Scientist: What surface does this nanobody cover on its target, a gamma-glutamylcyclotransferase family protein from Priestia aryabhattai?

The target sequence: MKNSIPTIKMLGKTMYLYWCYGSNLNQEQMSKRCPDAIPLERAELPSHKLLFRGNSRGFGVATVERDNGSSIPGALWAISERDMKTLDRYEGYPRLYTRGTIRVVNEDGQILDAMTYWMHQSYPKAMPSNDYITTIYNGYMDFGLDARRLHSFYQKHIDELLSEELEYGL

The starting nanobody: EVQLVESGGGLVQAGGSLRLSCAASGSISSIFASRWYRQAPGKQRELVASIFIRGTTYYVDSVKGRFTISRDNAENTLYLQMNSLKPEDTAVYYCWDKPADFGSKSYWGQGTQVTVSS

Backbone model:
Amino acid sequence: MKNSIPTIKMLGKTMYLYWCYGSNLNQEQMSKRCPDAIPLERAELPSHKLLFRGNSRGFGVATVERDNGSSIPGALWAISERDMKTLDRYEGYPRLYTRGTIRVVNEDGQILDAMTYWMHQSYPKAMPSNDYITTIYNGYMDFGLDARRLHSFYQKHIDELLSEELEYGL
Amino acid sequence: EVQLVESGGGLVQAGGSLRLSCAASGSISSIFASRWYRQAPGKQRELVASIFIRGTTYYVDSVKGRFTISRDNAENTLYLQMNSLKPEDTAVYYCWDKPADFGSKSYWGQGTQVTVSS
């Protein structure tokens, strides 16, 4: 059982290595949530897709799930223990999101272990609010990620929701 | 083909100021992030400050309030304004650029010495 959260040494301090793909890409938002956090580099999660599932209020929030045909752009942060506690609260861990170790690939092709959050699949698929998707979009801009890839996941998500409605009785 | 060249280092008394420059030779279209690192004798290279493509800055705690990173994109030049210098700031300072295109090679400067006398 892997119980340790991946770490990185920063300025003589041990910090957690956190990979994000959603609203925590937004550097303004992250600076408010996690005052100790240090943005590091870009990295991708292979063999996963990005989609949206309903939070406790029914609004779609971003999550990742296995999908052999897709890779997810994202970024790495160094975060402190107090930042981790604050993130757990914002993510509704462990009820809404769970967390664990995943393997991401940075721009140099290095495979890194990092912590990330994902939703329990028991939550139904849902649409994000415009404000929420805009927050993620600005995060893509903050890290120089290709926003066309976010559009592609978003459009595929819409198409899947529409297909399910047609299939089941509209 | 792209080379980064630091300048502005030197010897300065504690409490003094220096402005480091890092000029790019060759063509870089846009920059995802630029950073200053430093390495004191016998120590590992450490991050000092970062500036990202949309202007967000980050500083390590030991330099917050004293150092300012900035970038002039028209001149392809990165700056580090260092005020209230302390002997523990003595190091070789390196600039680093990462182009915006994902997977692009990052570039390092060769370093400039900063020495702060007590």

Colleague: It covers a patch of strands, helices and loops. The target's Pro39, Leu40 and Arg42 lie on strand segments, Gln27 and Met141 to Phe143 in helices, and Leu11 and Glu107 in loops. Numbering is sequential along each chain, not an antibody scheme. The structures and binding effects here are all computed, so they are plausible estimates rather than measurements.

Scientist: The first round changes the binder's phenylalanine 102 to tyrosine, in CDR3. What happens?

Colleague: Predicted affinity is about the same. Either ring lies against the target's Arg42, Glu44 and Glu107. Elsewhere, the binder's Ile53 and Arg54 gain packing on the target's Asp142, while Arg54 loses a hydrogen bond to the backbone of Asn138. The starting design remains the parent, the best so far.

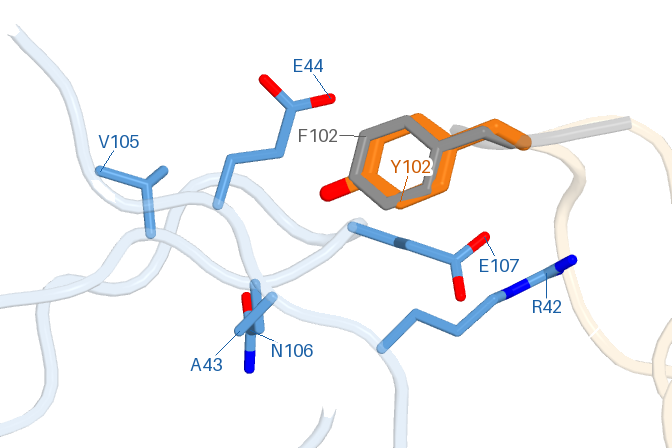
Phenylalanine 102 to tyrosine near the target's Arg42, Glu44 and Glu107, with the old side chain gray, the new one orange and target residues blue. These views use one predicted model apiece and draw its polar contacts as dashes; the text goes by what most predictions agree on, which may be fewer bonds.

Scientist: And arginine 35 to leucine, in CDR1?

Colleague: The calculation strongly disfavors it. Arginine donates a hydrogen bond to the backbone of the target's Leu40, which leucine's side chain cannot do. The variant has no reliable placement, so the importance of that bond is an inference.

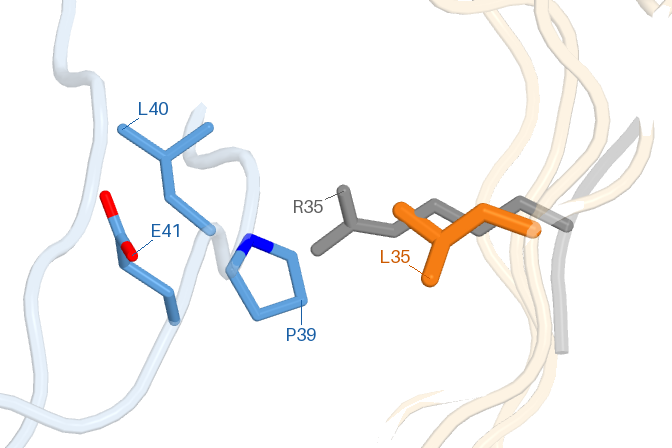
Arginine 35 to leucine beside the target's Pro39 and Leu40.

Scientist: What about phenylalanine 52 to tryptophan, in CDR2?

Colleague: It ranks level with the parent, which stays. The larger ring covers the same target residues, Gln27 and Pro39, and the binder's Arg54 again loses its bond to Asn138. Extra bulk seems tolerated but unrewarded.

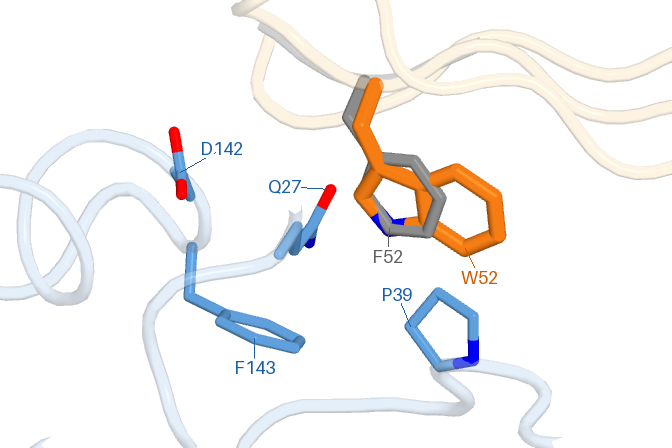
Phenylalanine 52 to tryptophan near the target's Gln27 and Pro39.

Scientist: Glycine 103 to asparagine, in CDR3?

Colleague: The predicted effect is negative. Glycine's backbone hydrogen-bonds to the target's Glu107, and with asparagine the binder's position becomes uncertain. A side chain may crowd the loop or restrict the shape that bond requires.

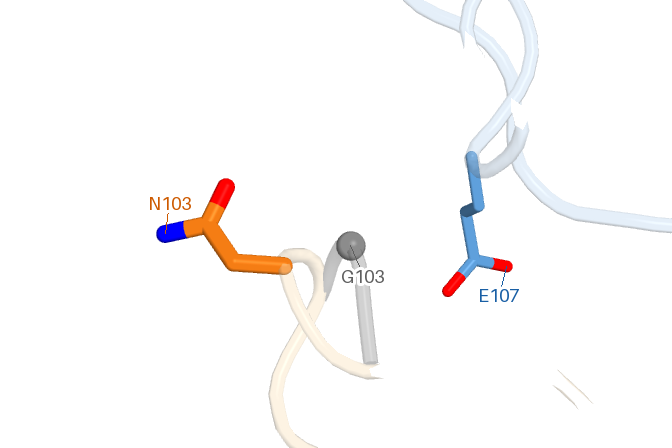
Glycine 103 to asparagine next to the target's Glu107.

Scientist: How does phenylalanine 102 to methionine fare?

Colleague: Predicted affinity is much lower. The ring's contacts with the target's Arg42, Glu44 and Glu107 give way to an unresolved binding arrangement. Since tyrosine is tolerated, a flat aromatic face probably supports those side chains better than a flexible chain does.

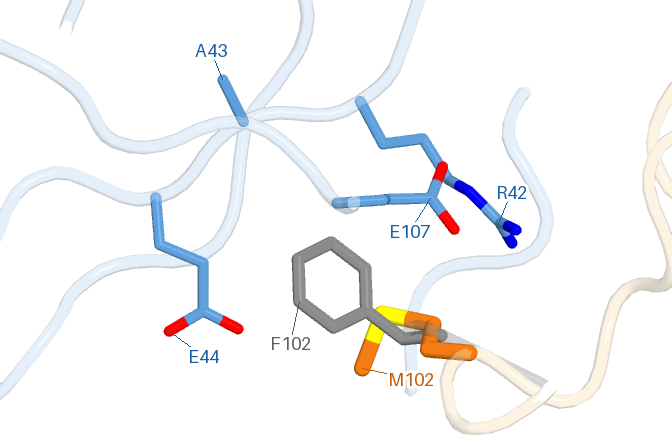
Phenylalanine 102 to methionine, laid onto the parent's pose, near the target's Arg42, Glu44 and Glu107.

Scientist: And phenylalanine 52 to glutamine?

Colleague: It ranks worse, and the model cannot dock it with confidence. Both rings tried here cover the target's Gln27 and Pro39, suggesting that a smaller, polar side chain offers too little hydrophobic surface.

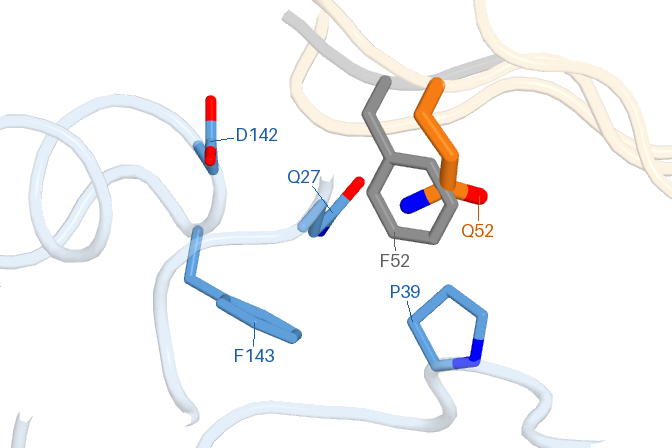
Phenylalanine 52 to glutamine near the target's Gln27 and Pro39.

Scientist: This round pairs phenylalanine 32 to leucine, in CDR1, with tyrosine 58 to phenylalanine, in CDR2. What is the result?

Colleague: Together they are predicted to stabilize the complex greatly, and both enter the parent. Leu32 keeps the old ring's contacts with the target's Arg42 and Phe143. Tyr58 only grazes the target's Ala37 and Ile38, whereas Phe58 settles against Gln27, Pro39 and Trp77. Losing the hydroxyl may let the ring enter that largely nonpolar spot, but neither substitution can be credited alone.

The binder's Phe52 also reaches the target's Phe143, and Arg54 packs against Asp142. On the other hand, the binder's Pro99 loses its backbone bond to Arg42, and its Asp61 approaches the target's similarly charged Asp36.

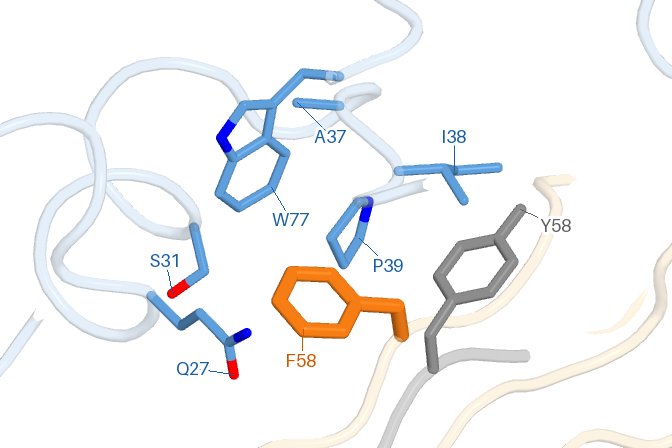
Tyrosine 58 to phenylalanine among the target's Gln27, Ile38, Pro39 and Trp77.

Scientist: Aspartate 101 to glutamate, in CDR3?

Colleague: Predicted affinity is higher, so Glu101 is carried forward. Both acids make only marginal contact with the target's Arg42 and Glu107, which leaves the gain unexplained.

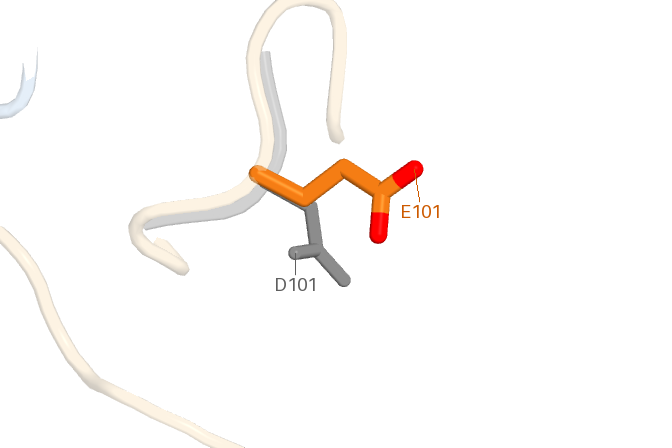
Aspartate 101 to glutamate, with no target residue close enough to draw.

Scientist: What does isoleucine 53 to valine do in CDR2?

Colleague: The predicted effect is neutral, and the parent keeps isoleucine. Either residue merely brushes the target's Met141 and Asp142, so one less carbon presumably matters little.

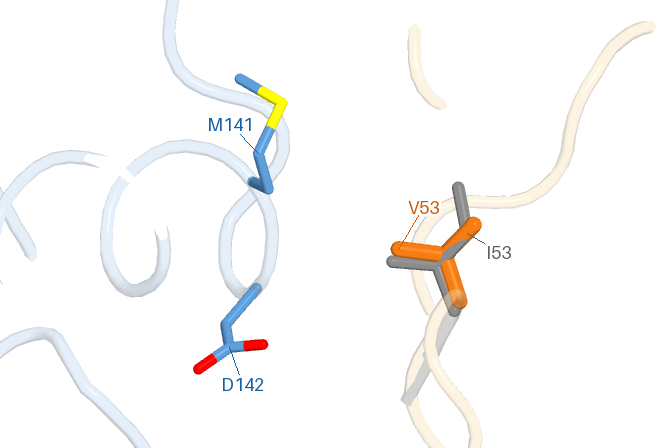
Isoleucine 53 to valine near the target's Met141 and Asp142.

Scientist: And its neighbor, arginine 54 to serine?

Colleague: That ranks far worse. Arginine lies along the target's Met141 and Asp142 and forms a salt bridge with the latter. Serine still touches Asp142 and hydrogen-bonds to the target's Gln27, as the binder's Thr56 now does, but these bonds apparently cannot replace the charge pair. The binder's Phe58 also shifts from Gln27 toward Ile38, its Arg35 loses a bond to Pro39's backbone, and its Leu47 leaves Met10.

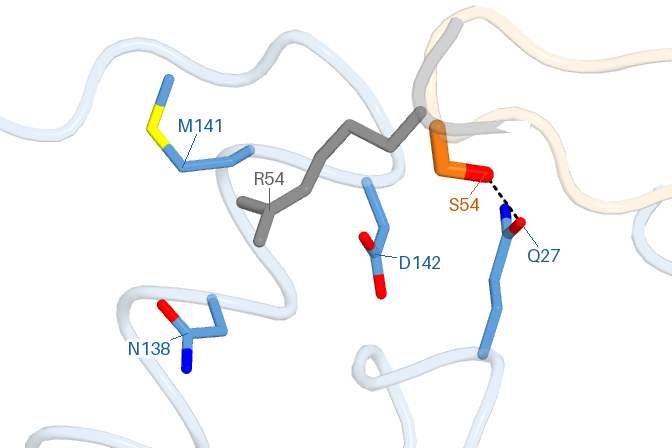
Arginine 54 to serine near the target's Gln27, Met141 and Asp142.

Scientist: Leucine 32 to alanine?

Colleague: It is predicted to destabilize the complex severely, and no dependable pose emerges. Leucine, like phenylalanine, reaches the target's Arg42 and Phe143. A methyl group is probably too short to fill that space.

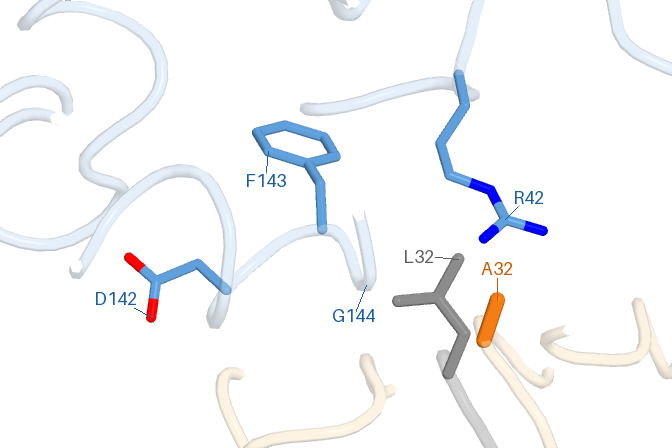
Leucine 32 to alanine near the target's Arg42 and Phe143.

Scientist: What about phenylalanine 102 to tyrosine on the present parent?

Colleague: Here it is favored by the calculation, and Tyr102 joins the parent. Both rings rest on the target's Arg42 and Glu107, so the contacts do not account for the difference. The same substitution is neutral in the starting design, which suggests its value depends on the surrounding sequence.

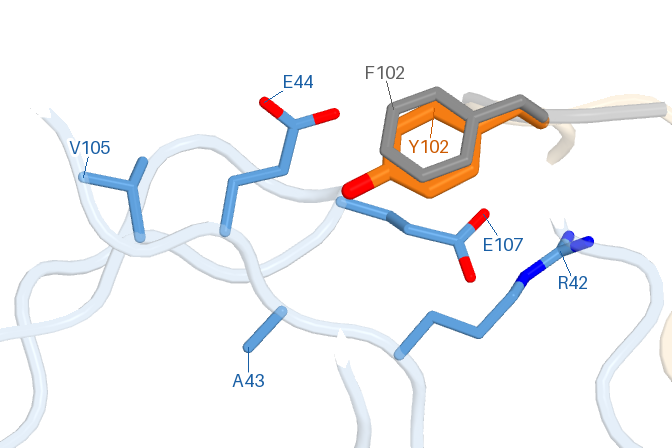
Phenylalanine 102 to tyrosine beside the target's Arg42 and Glu107.

Scientist: How about phenylalanine 58 to tyrosine together with serine 104 to alanine, in CDR3?

Colleague: Predicted affinity is far lower. The ring at 58 leaves the target's Gln27, Pro39 and Trp77 for Ile38, while position 104 hardly meets Glu107 either way. The binder also loses Arg35's bond to Pro39, Leu47's contact with Met10 and Arg54's packing on Asp142. This fits a hydroxyl being unwelcome at 58, though Ala104 may contribute.

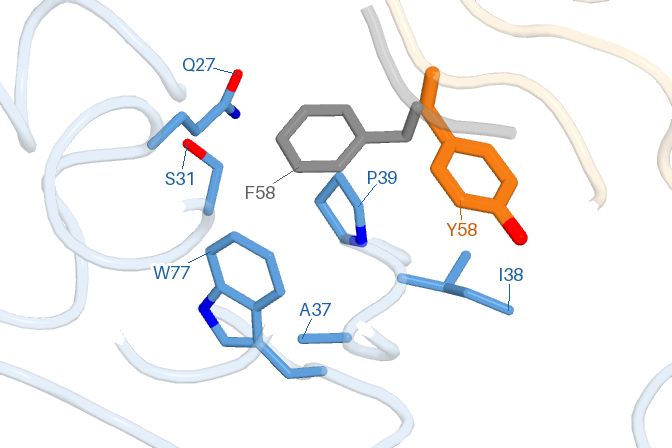
Phenylalanine 58 to tyrosine among the target's Gln27, Ile38, Pro39 and Trp77.

Scientist: Arginine 54 to glycine?

Colleague: The predicted effect is strongly negative. Glycine makes no lasting target contact, giving up the Met141 packing and Asp142 salt bridge. The binder's Lys64 also loses its bond to the backbone of the target's Pro35, although the like charges of Asp61 and Asp36 separate. As with serine, length and positive charge both seem to be missed.

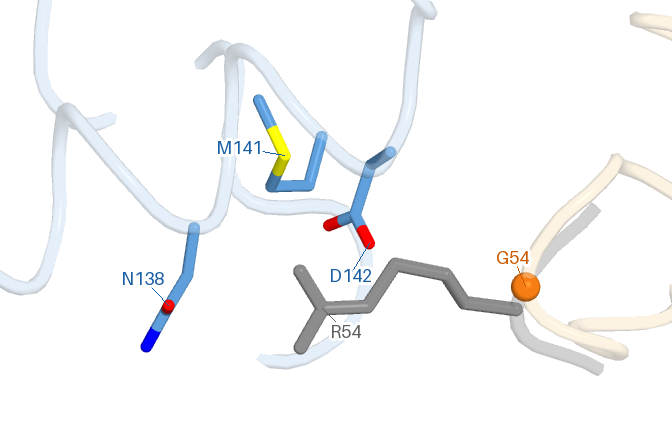
Arginine 54 to glycine near the target's Met141 and Asp142.

Scientist: And arginine 35 to glutamate?

Colleague: It is heavily disfavored by the calculation, and its placement is uncertain. In this parent, arginine packs on the target's Leu40 and hydrogen-bonds to the backbone of both Pro39 and Leu40. Glutamate, like leucine, has no side-chain donor for backbone carbonyls, and its charge may repel them.

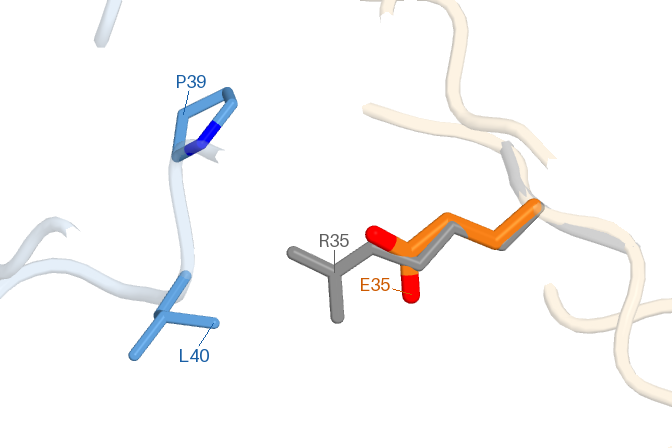
Arginine 35 to glutamate, laid onto the parent's pose, beside the target's Pro39 and Leu40.

Scientist: Tyrosine 59 to phenylalanine, in CDR2?

Colleague: Predicted affinity is essentially unchanged, so tyrosine stays. Either ring only skims the target's Ile38, and the hydroxyl appears to matter little.

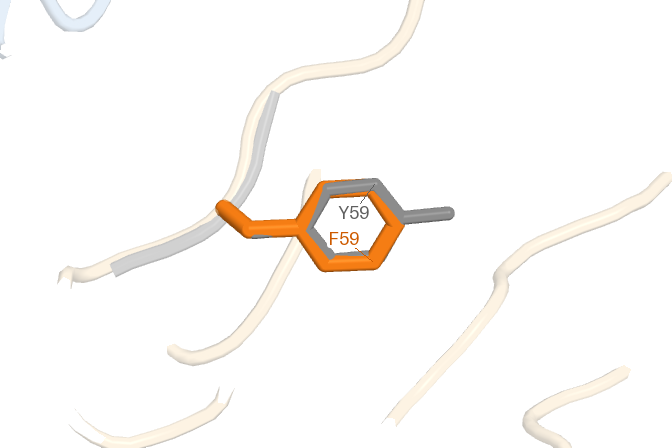
Tyrosine 59 to phenylalanine, with no target residue close enough to draw.

Scientist: Which design comes out best overall?

Colleague: The one carrying Leu32, Phe58, Glu101 and Tyr102. It ranks far better than the start, with a confidently predicted interface.

Its sequence is: EVQLVESGGGLVQAGGSLRLSCAASGSISSILASRWYRQAPGKQRELVASIFIRGTTFYVDSVKGRFTISRDNAENTLYLQMNSLKPEDTAVYYCWDKPAEYGSKSYWGQGTQVTVSS

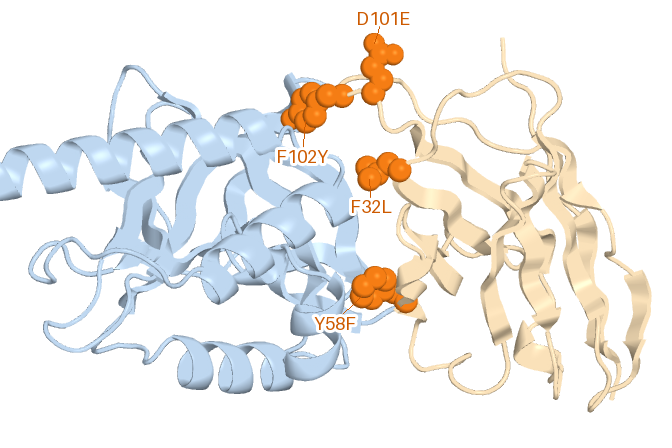
The whole final complex, with the target pale blue, the binder pale orange and side chains that differ from the start as orange spheres.

Scientist: So what does this target want from a binder?

Colleague: The predictions favor arginine at binder position 35, to bond with the target's backbone at Pro39 and Leu40, and at 54, to pair with Asp142. They favor an aromatic ring at 52 over Gln27 and Pro39, and another at 102 against Arg42 and Glu107, preferably tyrosine in the final context. Leu32 beside Phe143 and Phe58 beside Trp77 are favored as a pair. Glycine suits 103, glutamate is preferred at 101 for unclear reasons, and 53 and 59 tolerate the conservative changes tried.

The calculations advise against replacing either arginine, removing the rings at 52 or 102, shrinking 32 to alanine, putting asparagine at 103 and, less certainly, restoring the hydroxyl at 58.